# Substitutions in a minibinder against YlxQ

The target was the putative ribosomal protein YlxQ from Bacillota.

Target sequence: MTPNKILSLLGMAQKAGKISGGAFQVEQSVKSKKARLVIISEDMSERSAKQYKDMCSYHKVPLVKYGDMESLGHAIGKEYRAAVAVNDAGFAESLLKLINASDNGGSRING

Starting binder sequence: DSPYRLAEEEFHKRLMELADRAQDVEEAVYYAIRKGSASRERIRRFLAQFSRISRQFAQLRRQARSPEDLEYIDRVERRIESITRLLRRLLR

The two are predicted to dock like this:
């Protein structure tokens, strides 16, 4: 409910039944061609991030980094989630635009 | 219509619930490792949770009727095995 539009939109997508959260569900969504966007947390290990990058590249699913395990988890009603898949084209397009426009990959967010 | 339709729906509900529980534990493991907060006691609790989940998958597997369901269960169990191996190394 904070001013963060991206996390709020993720929550809306979850309520609409359009989110797969967690490593296994994301893998299933990508491989079954349901995923339209994958978001991985910025605090994910390099090894895990590479695995997601390789999988999404192979299946031609856009991948972006955003947030952390706690913020992604909380946005979809979980304690922690390192990865989420957005299974709806409309939500995916809006999230991608917001993430790219916000440049939240570290340049504007201070800890 | 049939008892098969009802049994199939309940089977898939339980399968998805069990897979979701496995994911909750997996994500908690990743978080604990990332934050340096995976104490020996916490690792033992994670292992106990995975052991319980694996036993429930074994029970559910006996009810699986399609190759797709069996393959799904196999993939989740392989994931649990990999994480369990990591956790045991951390206890050394």
């Amino acid at each position: 409910m904070t001013p963060n539009k991206i996390l709020s939109l993720l929550g809306m997508a979850q309520k609409a039944g359009k989110i797969s959260g967690g490593a296994f569900q994301v893998e299933q969504s990508v491989k079954s061609k349901k995923a339209r966007l994958v978001i991985i947390s910025e605090d994910m290990s390099e090894r895990s991030a590479k695995q997601y990058k390789d999988m999404c590249s192979y299946h031609k699913v856009p991948l972006v980094k955003y947030g952390d395990m706690e913020s992604l988890g909380h946005a979809i009603g979980k304690e922690y989630r390192a990865a989420v898949a957005v299974n709806d084209a409309g939500f995916a397009e809006s999230l991608l635009k917001l993430i790219n426009a916000s440049d939240n990959g570290g340049s504007r967010i201070n800890g | 219509d049939s008892p098969y339709r009802l049994a199939e729906e309940e089977f898939h509900k339980r399968l998805m619930e069990l897979a979701d529980r496995a994911q909750d534990v997996e994500e908690a493991v990743y978080y604990a490792i990332r934050k340096g907060s995976a104490s020996r006691e916490r690792i033992r609790r994670f292992l106990a949770q995975f052991s319980r989940i694996s036993r429930q998958f074994a029970q559910l597997r006996r009810q699986a009727r399609s190759p797709e369901d069996l393959e799904y269960i196999d993939r989740v169990e392989r994931r649990i095995e990999s994480i369990t191996r990591l956790l045991r190394r951390l206890l050394r």

All structures, and all judgments of whether binding rose, fell or held, were computed rather than measured.

## The surface around target A23 and F24

In terms of binding the target, E26K was predicted to make the binder far inferior to the running best, at this point the starting design. E26, on binder helix 1, had only grazed target A23, yet the mutant could not be placed reliably on the target. So marginal a contact did not explain the result, although the charge reversal may have disturbed the electrostatics nearby.

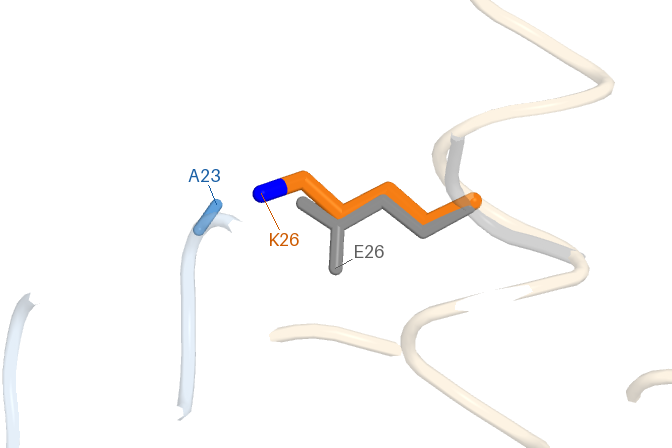
E26K near target A23, with the mutant laid onto the earlier design's pose, the old side chain in gray, the new one in orange and target residues in blue. Here and below, any dashes link polar atoms that lie close in one sampled model; only those that persist from model to model count as bonds in the text.

R34Y+R79F was a predicted gain for binding and became the running best. On helix 1, Y34 kept the hydrogen bond that R34 had made to the backbone of target D43. On helix 3, F79 gave up the arginine's salt bridge with target E27 but stayed against target F24, a plausible partner for an aromatic ring. Binder Y30 also picked up hydrogen bonds to target S45 and contact with M69. Neither substitution could be credited separately.

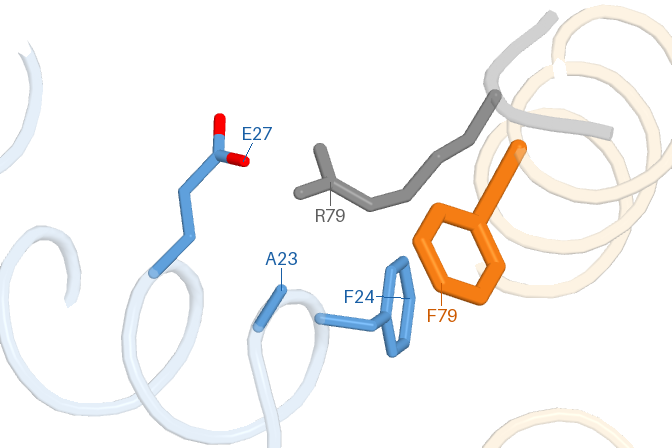
R79F beside target A23, F24 and E27.

## The patch around target M69 and Y80

Under Y30T, the modelled interface became stronger, and the substitution was carried forward. The threonine on helix 1 lost the tyrosine's hydrogen bonds to target S45 but still touched M69. Meanwhile, binder Y34 gained contact with target M44 and M69 and a hydrogen bond to the S45 backbone. Removing one bulky ring may have let its neighbor, a helical turn away, settle against the target.

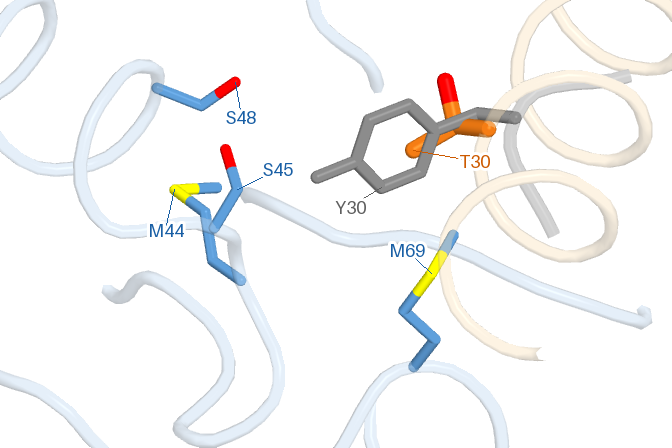
Y30T with target M44, S45, S48 and M69.

Following D20N+A28S+Y31Q, the target was expected to be bound far worse than by the running best. No dependable arrangement of the complex emerged. On helix 1, D20 had formed salt bridges with target K78 and R81, A28 had rested against Y80, and Y31 had covered M69, E70 and Y80 while hydrogen-bonding to E70. The mutant removed a charge and made a largely nonpolar contact surface more polar, and either could have been responsible.

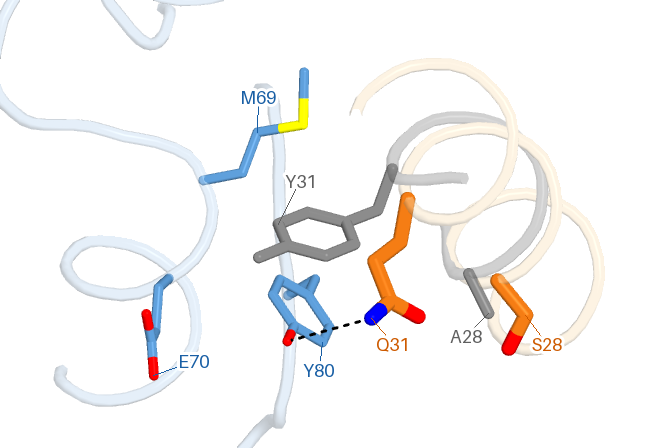
Y31Q and A28S facing target M69, E70 and Y80.

For target binding, Y31H left the binder roughly on par with the running best in the predictions, and Y31 was retained. The histidine still lay against target M69 and Y80, and it exchanged the tyrosine's contact and hydrogen bond with E70 for a hydrogen bond to Y80. A smaller ring apparently served this patch about as well, which suggested that the bond to E70 was replaceable.

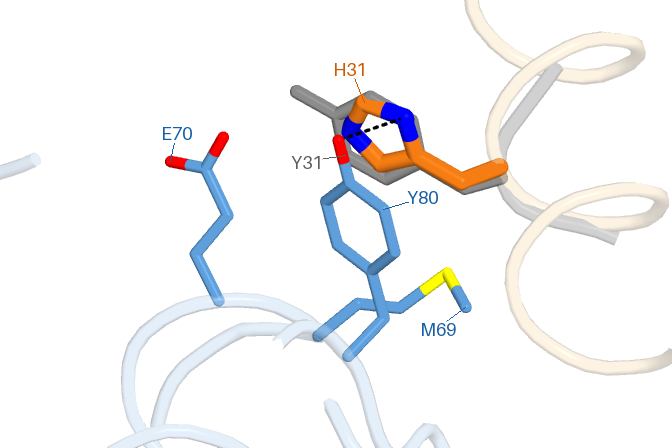
Y31H beside target M69, E70 and Y80.

## Target F24 and the basic pair K78 and R81

F79E was computed to be a large loss for binding. The glutamate still touched target F24, but it put a negative charge against an aromatic ring and near target E27, the former partner of R79. That probably suited the site less than either arginine or phenylalanine. Helix 1 contacts also changed: binder Q23 traded a hydrogen bond to the backbone of target Q25 for one to A23, and binder Y34 lost target M44 and S45.

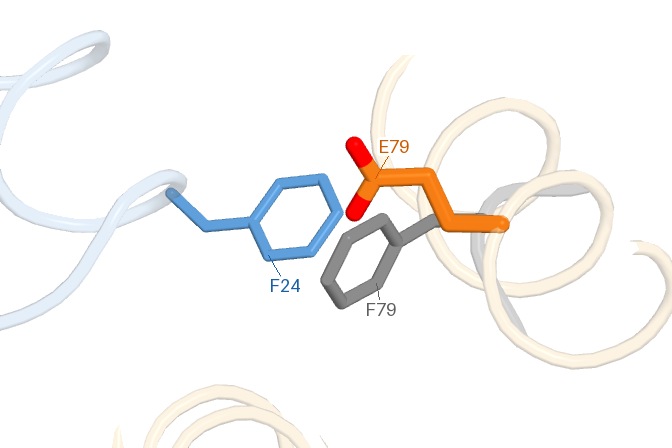
F79E against target F24, with the old binder laid onto the new pose.

With D20A+Y31F, the interface was predicted to become much weaker, and the binder's position on the target was uncertain. Alanine could not form the salt bridges of D20 with target K78 and R81, and phenylalanine lacked the hydroxyl that had bonded to target E70. Since H31 had done without the E70 bond, the lost charge was the likelier cause, although the two substitutions were not separated.

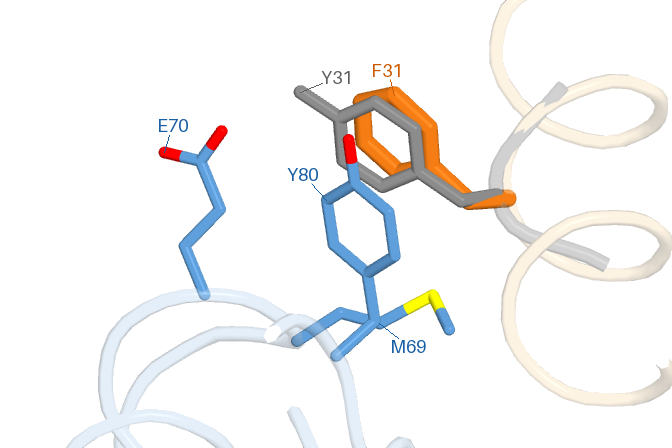
Y31F near target M69, E70 and Y80, with the mutant laid onto the earlier design's pose.

After D20E+A28P+Y31F, the target was expected to be held far less well than by the running best. Again, the prediction gave no trustworthy binding mode. Glutamate preserved the charge that had paired with target K78 and R81, though on a longer side chain, and position 31 again lost its hydroxyl. Proline, which lacks a backbone NH, may have distorted helix 1 just where A28 had met target Y80. The result therefore said little about D20E itself.

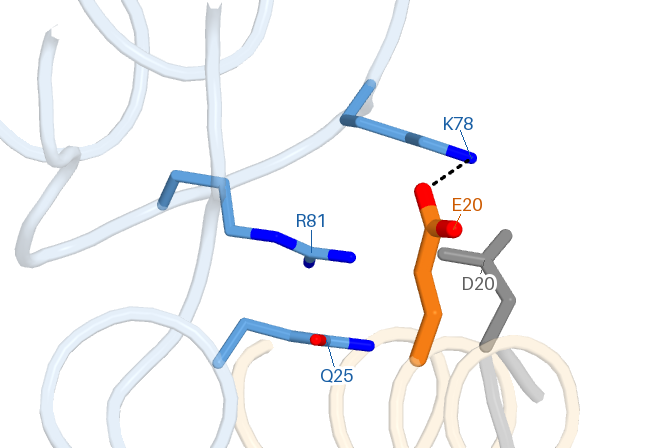
D20E with target Q25, K78 and R81.

## The target's G22–Q25 segment and its surroundings

In predicted binding, Q23D made the binder far superior to the running best, which it replaced. The glutamine on helix 1 had hydrogen-bonded to the backbone of target G21, F24 and Q25. The aspartate bonded to the backbone of A23, F24 and Q25 and to the Q25 side chain. These residues begin a target helix, where exposed NH groups and the helix dipole generally favor a short, negatively charged group, so D23 probably acted as a helix cap.

Nearby, binder A19 gained contact with target F24, binder D20 a hydrogen bond to Q25, and binder D24 closer contact with K78. The improvement came even though binder Y34 lost its contacts with target M44, S45 and M69.

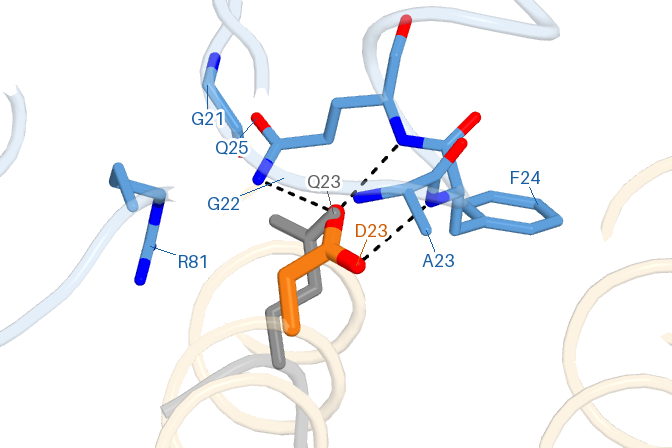
Q23D with target G21, G22, A23, F24, Q25 and R81.

E27A+T30A+Y34H was a modelled gain for binding, and all three substitutions were carried forward. Binder E27 had touched target G22, Y80 and R81 and hydrogen-bonded to the backbone of A23 and A82, whereas A27 touched only Y80. A30 kept the contact with target M69, and H34 reached D43 and M69 where Y34 had made no lasting contact. Binder K35 lost a salt bridge with target D43, and binder D24 its closer contact with K78.

The gain thus came despite fewer polar interactions. Smaller side chains may have seated helix 1 better, or spared the cost of burying a glutamate, but no single substitution was isolated.

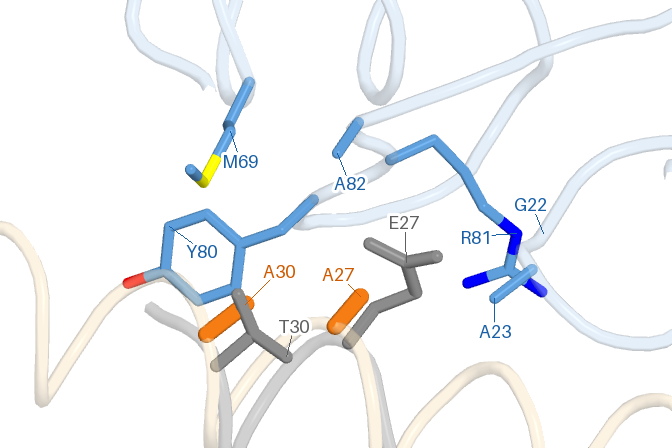
E27A and T30A with target G22, A23, M69, Y80, R81 and A82.

Under D23E, the computed interface became weaker, so D23 stayed. The glutamate kept the charge and the hydrogen bonds to the backbone of target A23, F24 and Q25, but not the bond to the Q25 side chain. Binder A19 lost target F24, and binder D20 lost its bond to Q25. Both contacts had also been absent with glutamine at position 23, suggesting that a longer side chain held this part of the helix away from the target.

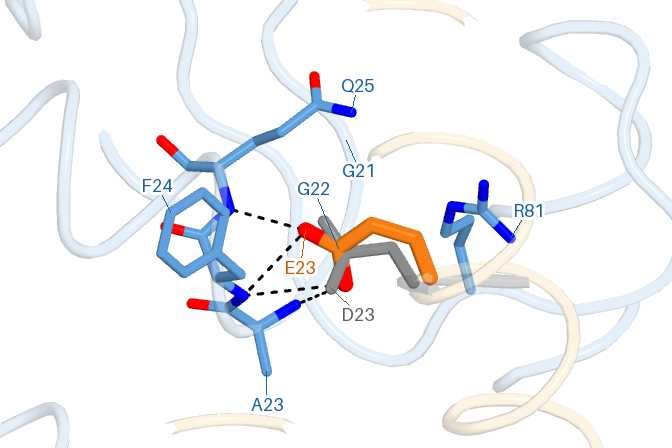
D23E with target G21, G22, A23, F24, Q25 and R81.

Following D23N+D24W, the target was predicted to be bound far worse than by the running best. The complex could not be modelled with any certainty. Asparagine kept the size of D23 but not the charge that had faced the target's A23–Q25 backbone. Tryptophan put a bulky neutral ring where binder D24 had formed salt bridges with target K78 and R81. Losing either acidic group could have accounted for the outcome.

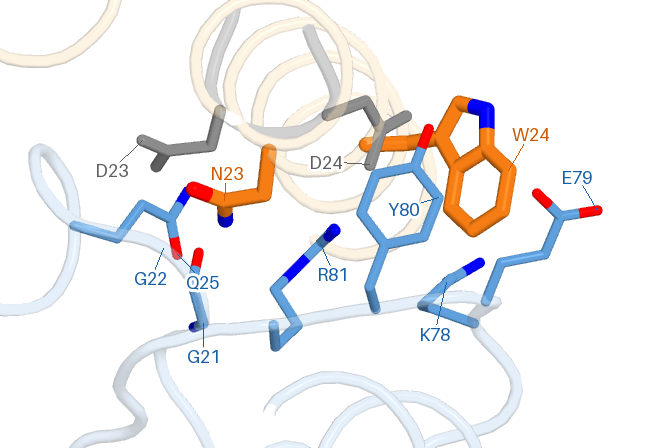
D23N and D24W with target G21, G22, Q25, K78, E79, Y80 and R81.

As a binder of the target, the D23L+Y72P mutant was predicted to be far inferior to the running best. Leucine lay along target G22–Q25 but could accept no hydrogen bonds there. On helix 3, proline lost the contact of Y72 with target F24 and may have disrupted the helix. Binder D20, Y31 and H34 also lost interactions with target Q25, E70 and M69, respectively. Both substitutions were plausible causes.

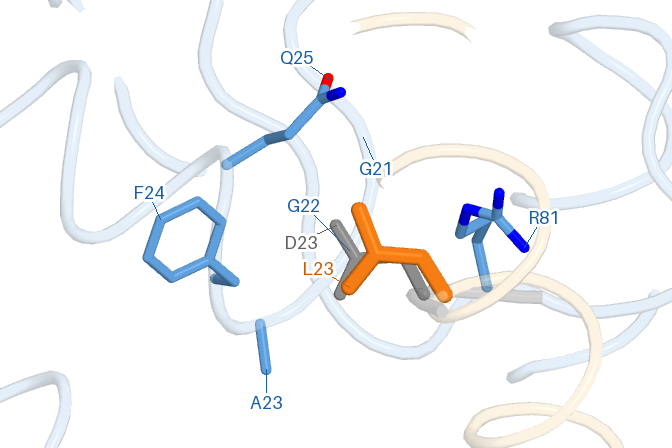
L23 from D23L, with target G21, G22, A23, F24, Q25 and R81.

D24F+V76I was a large predicted loss for binding. The new phenylalanine touched target E79, replacing the salt bridges to K78 and R81, while I76 on helix 3 met target F24 as the valine had. Binder D20 gained a backbone hydrogen bond with target R81 but lost its bond to Q25, and binder A19 and H34 lost target F24 and M69, respectively. V76I was chemically conservative, so the missing acid at position 24 was the more probable cause.

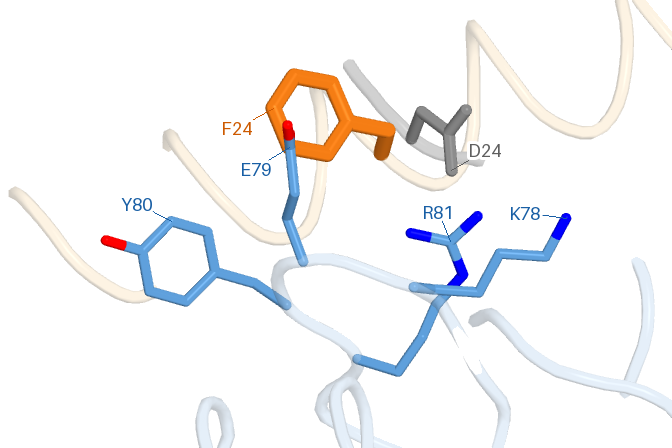
D24F beside target K78, E79, Y80 and R81.

## The target's M69, Y80 and F24 surfaces

With Y31H+Y72L, the modelled interface became neither appreciably stronger nor weaker, and the running best was unchanged. H31 again kept contact with target M69 and Y80 while giving up E70, this time without a hydrogen bond to Y80. L72 took over the tyrosine's contact with target F24. Nonpolar contact, rather than a tyrosine in particular, seemed sufficient at position 72.

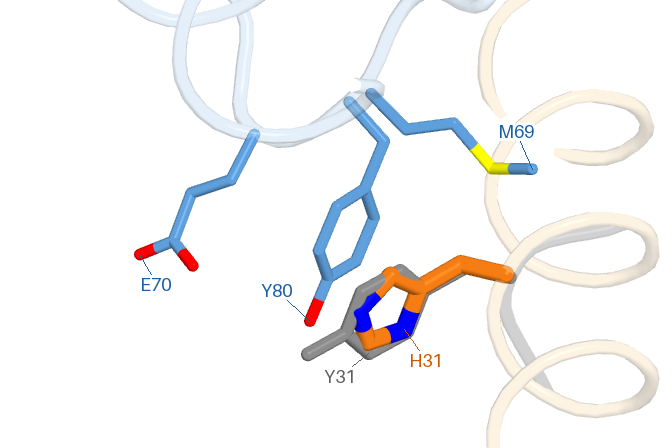
Y31H against target M69, E70 and Y80.

After H34R+R75L+F79M, the target was expected to be bound much more weakly than by the running best. R34 kept contact with target D43 but not M69. On helix 3, R75 had lain against target F24 and hydrogen-bonded to Q28, whereas L75 touched only target E27. M79 retained target A23 and F24 and added E27.

Binder A19 and Y72 both lost target F24, while binder A22 and E26 gained it, with E26 also meeting target A23. This suggested that the ring had shifted into a less favorable setting, although the responsible substitution was not identified.

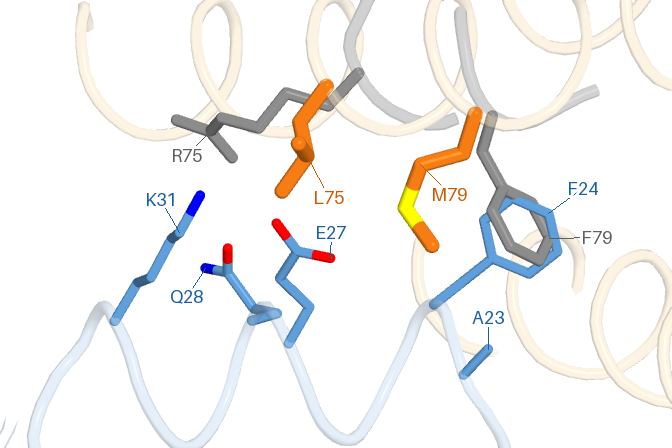
F79M and R75L with target A23, F24, E27, Q28 and K31.

In terms of predicted binding, D23T+A30R+Y31F left the binder well below the running best. T23 touched target G22 and R81 but made none of the aspartate's hydrogen bonds. R30 only brushed target M69, and F31 kept E70 and Y80 but lost M69 and the hydrogen bond to E70. Binder D20 and H34 also lost interactions with target Q25 and D43, respectively. Loss of the helix cap probably contributed, alongside poorer coverage of M69.

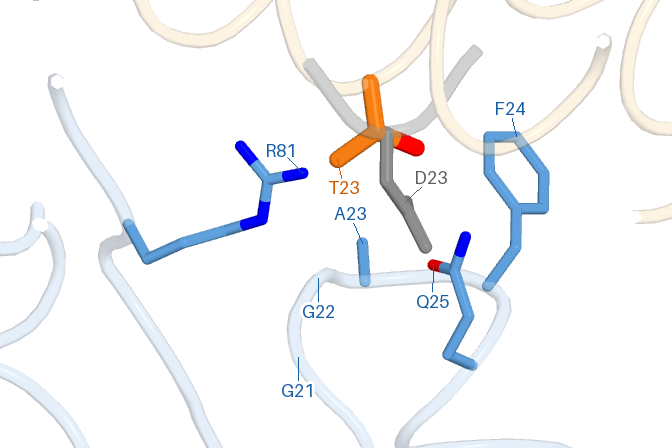
D23T with target G21, G22, A23, F24, Q25 and R81.

A19Q+A27N+Y31R was computed to be a severe loss for binding. Each new side chain nevertheless added interactions: Q19 reached target Q25 as well as F24, N27 added M69, R81 and a hydrogen bond to the A82 backbone, and R31 formed a salt bridge with E70. However, binder D20 lost its salt bridge with target R81, and binder D23 lost its bonds to the backbone of target A23 and F24. Larger residues in place of the alanines may have pushed these aspartates out of position.

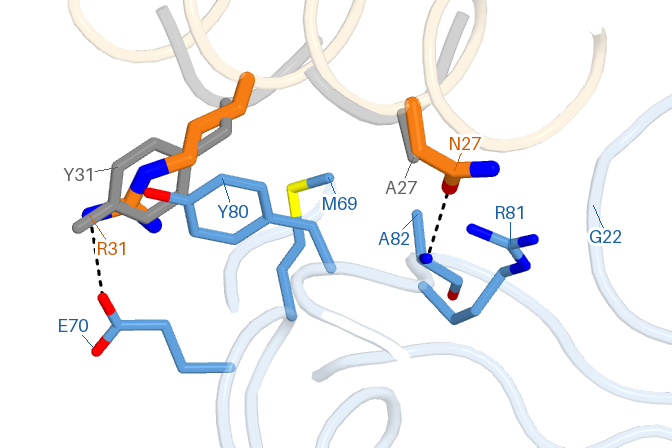
Y31R and A27N with target G22, M69, E70, Y80, R81 and A82.

Under A27E+H34L+V76F, the interface was predicted to become weaker, and the mutant was not kept. Binder E27 recovered its contacts with target G22 and R81 and its hydrogen bonds to the A23 and A82 backbone. L34 touched target D43 without M69, and binder A30 also lost M69. F76 remained against target F24, and binder Y72 gained Q28. The restored bonds apparently did not offset the lost coverage of M69 or the added bulk, though the causes were not separable.

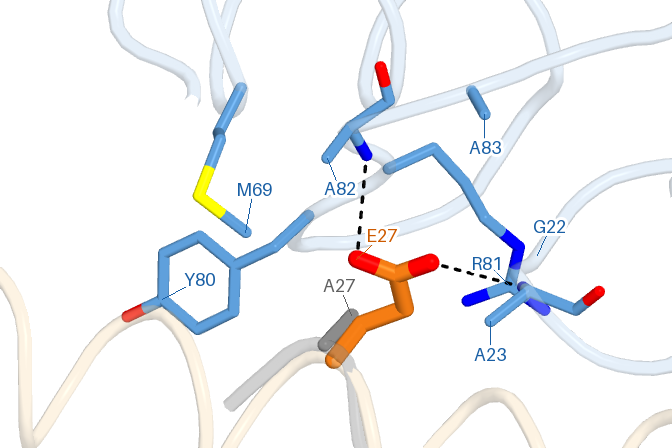
A27E with target G22, A23, M69, Y80, R81, A82 and A83.

## The interface as a whole

The overall best design differed from the start by Q23D+E27A+Y30A+R34H+R79F. It was predicted to bind far better than the starting design, and its interface was modelled with confidence.

Final binder sequence: DSPYRLAEEEFHKRLMELADRADDVEAAVAYAIHKGSASRERIRRFLAQFSRISRQFAQLRRQARSPEDLEYIDRVERFIESITRLLRRLLR

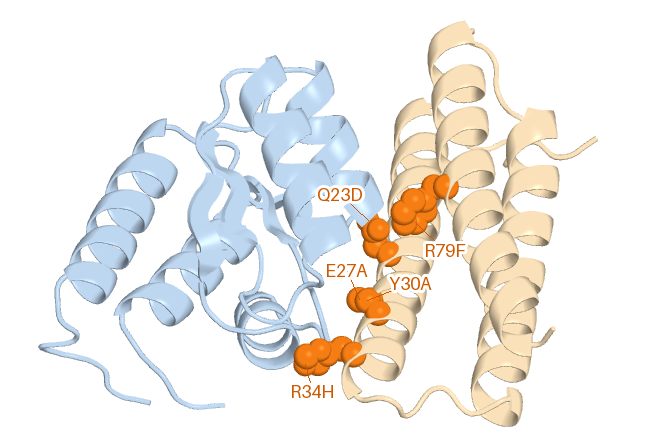
The whole final complex, with the target in pale blue, the binder in pale orange and the side chains that differ from the start as orange spheres.

The predictions favored a cluster of aspartates on binder helix 1. The clearest preference was for D23, whose short acidic side chain capped the target's A23–Q25 backbone and outperformed both glutamine and glutamate. Binder D20 and D24 paired with target K78 and R81, and every mutant that replaced either fared much worse, although each carried other substitutions too.

Around target F24, the predictions favored a largely nonpolar cradle of binder A19, Y72, V76 and F79, with R75 lying against the ring and bonding to target Q28. Leucine appeared acceptable at position 72. Over target M69 and Y80, they favored small side chains at binder positions 27 and 30 and a ring, tyrosine or histidine, at 31. H34 extended the contact to target D43, though its own contribution was not isolated.

The predictions disfavored lysine at binder position 26 and glutamate at 79. Less certainly, because these came in combinations, they disfavored neutral replacements for the aspartates, prolines within the helices, and larger residues in place of the interface alanines. Added hydrogen bonds or salt bridges did not improve predicted binding when the helix cap or the coverage of target M69 suffered at the same time.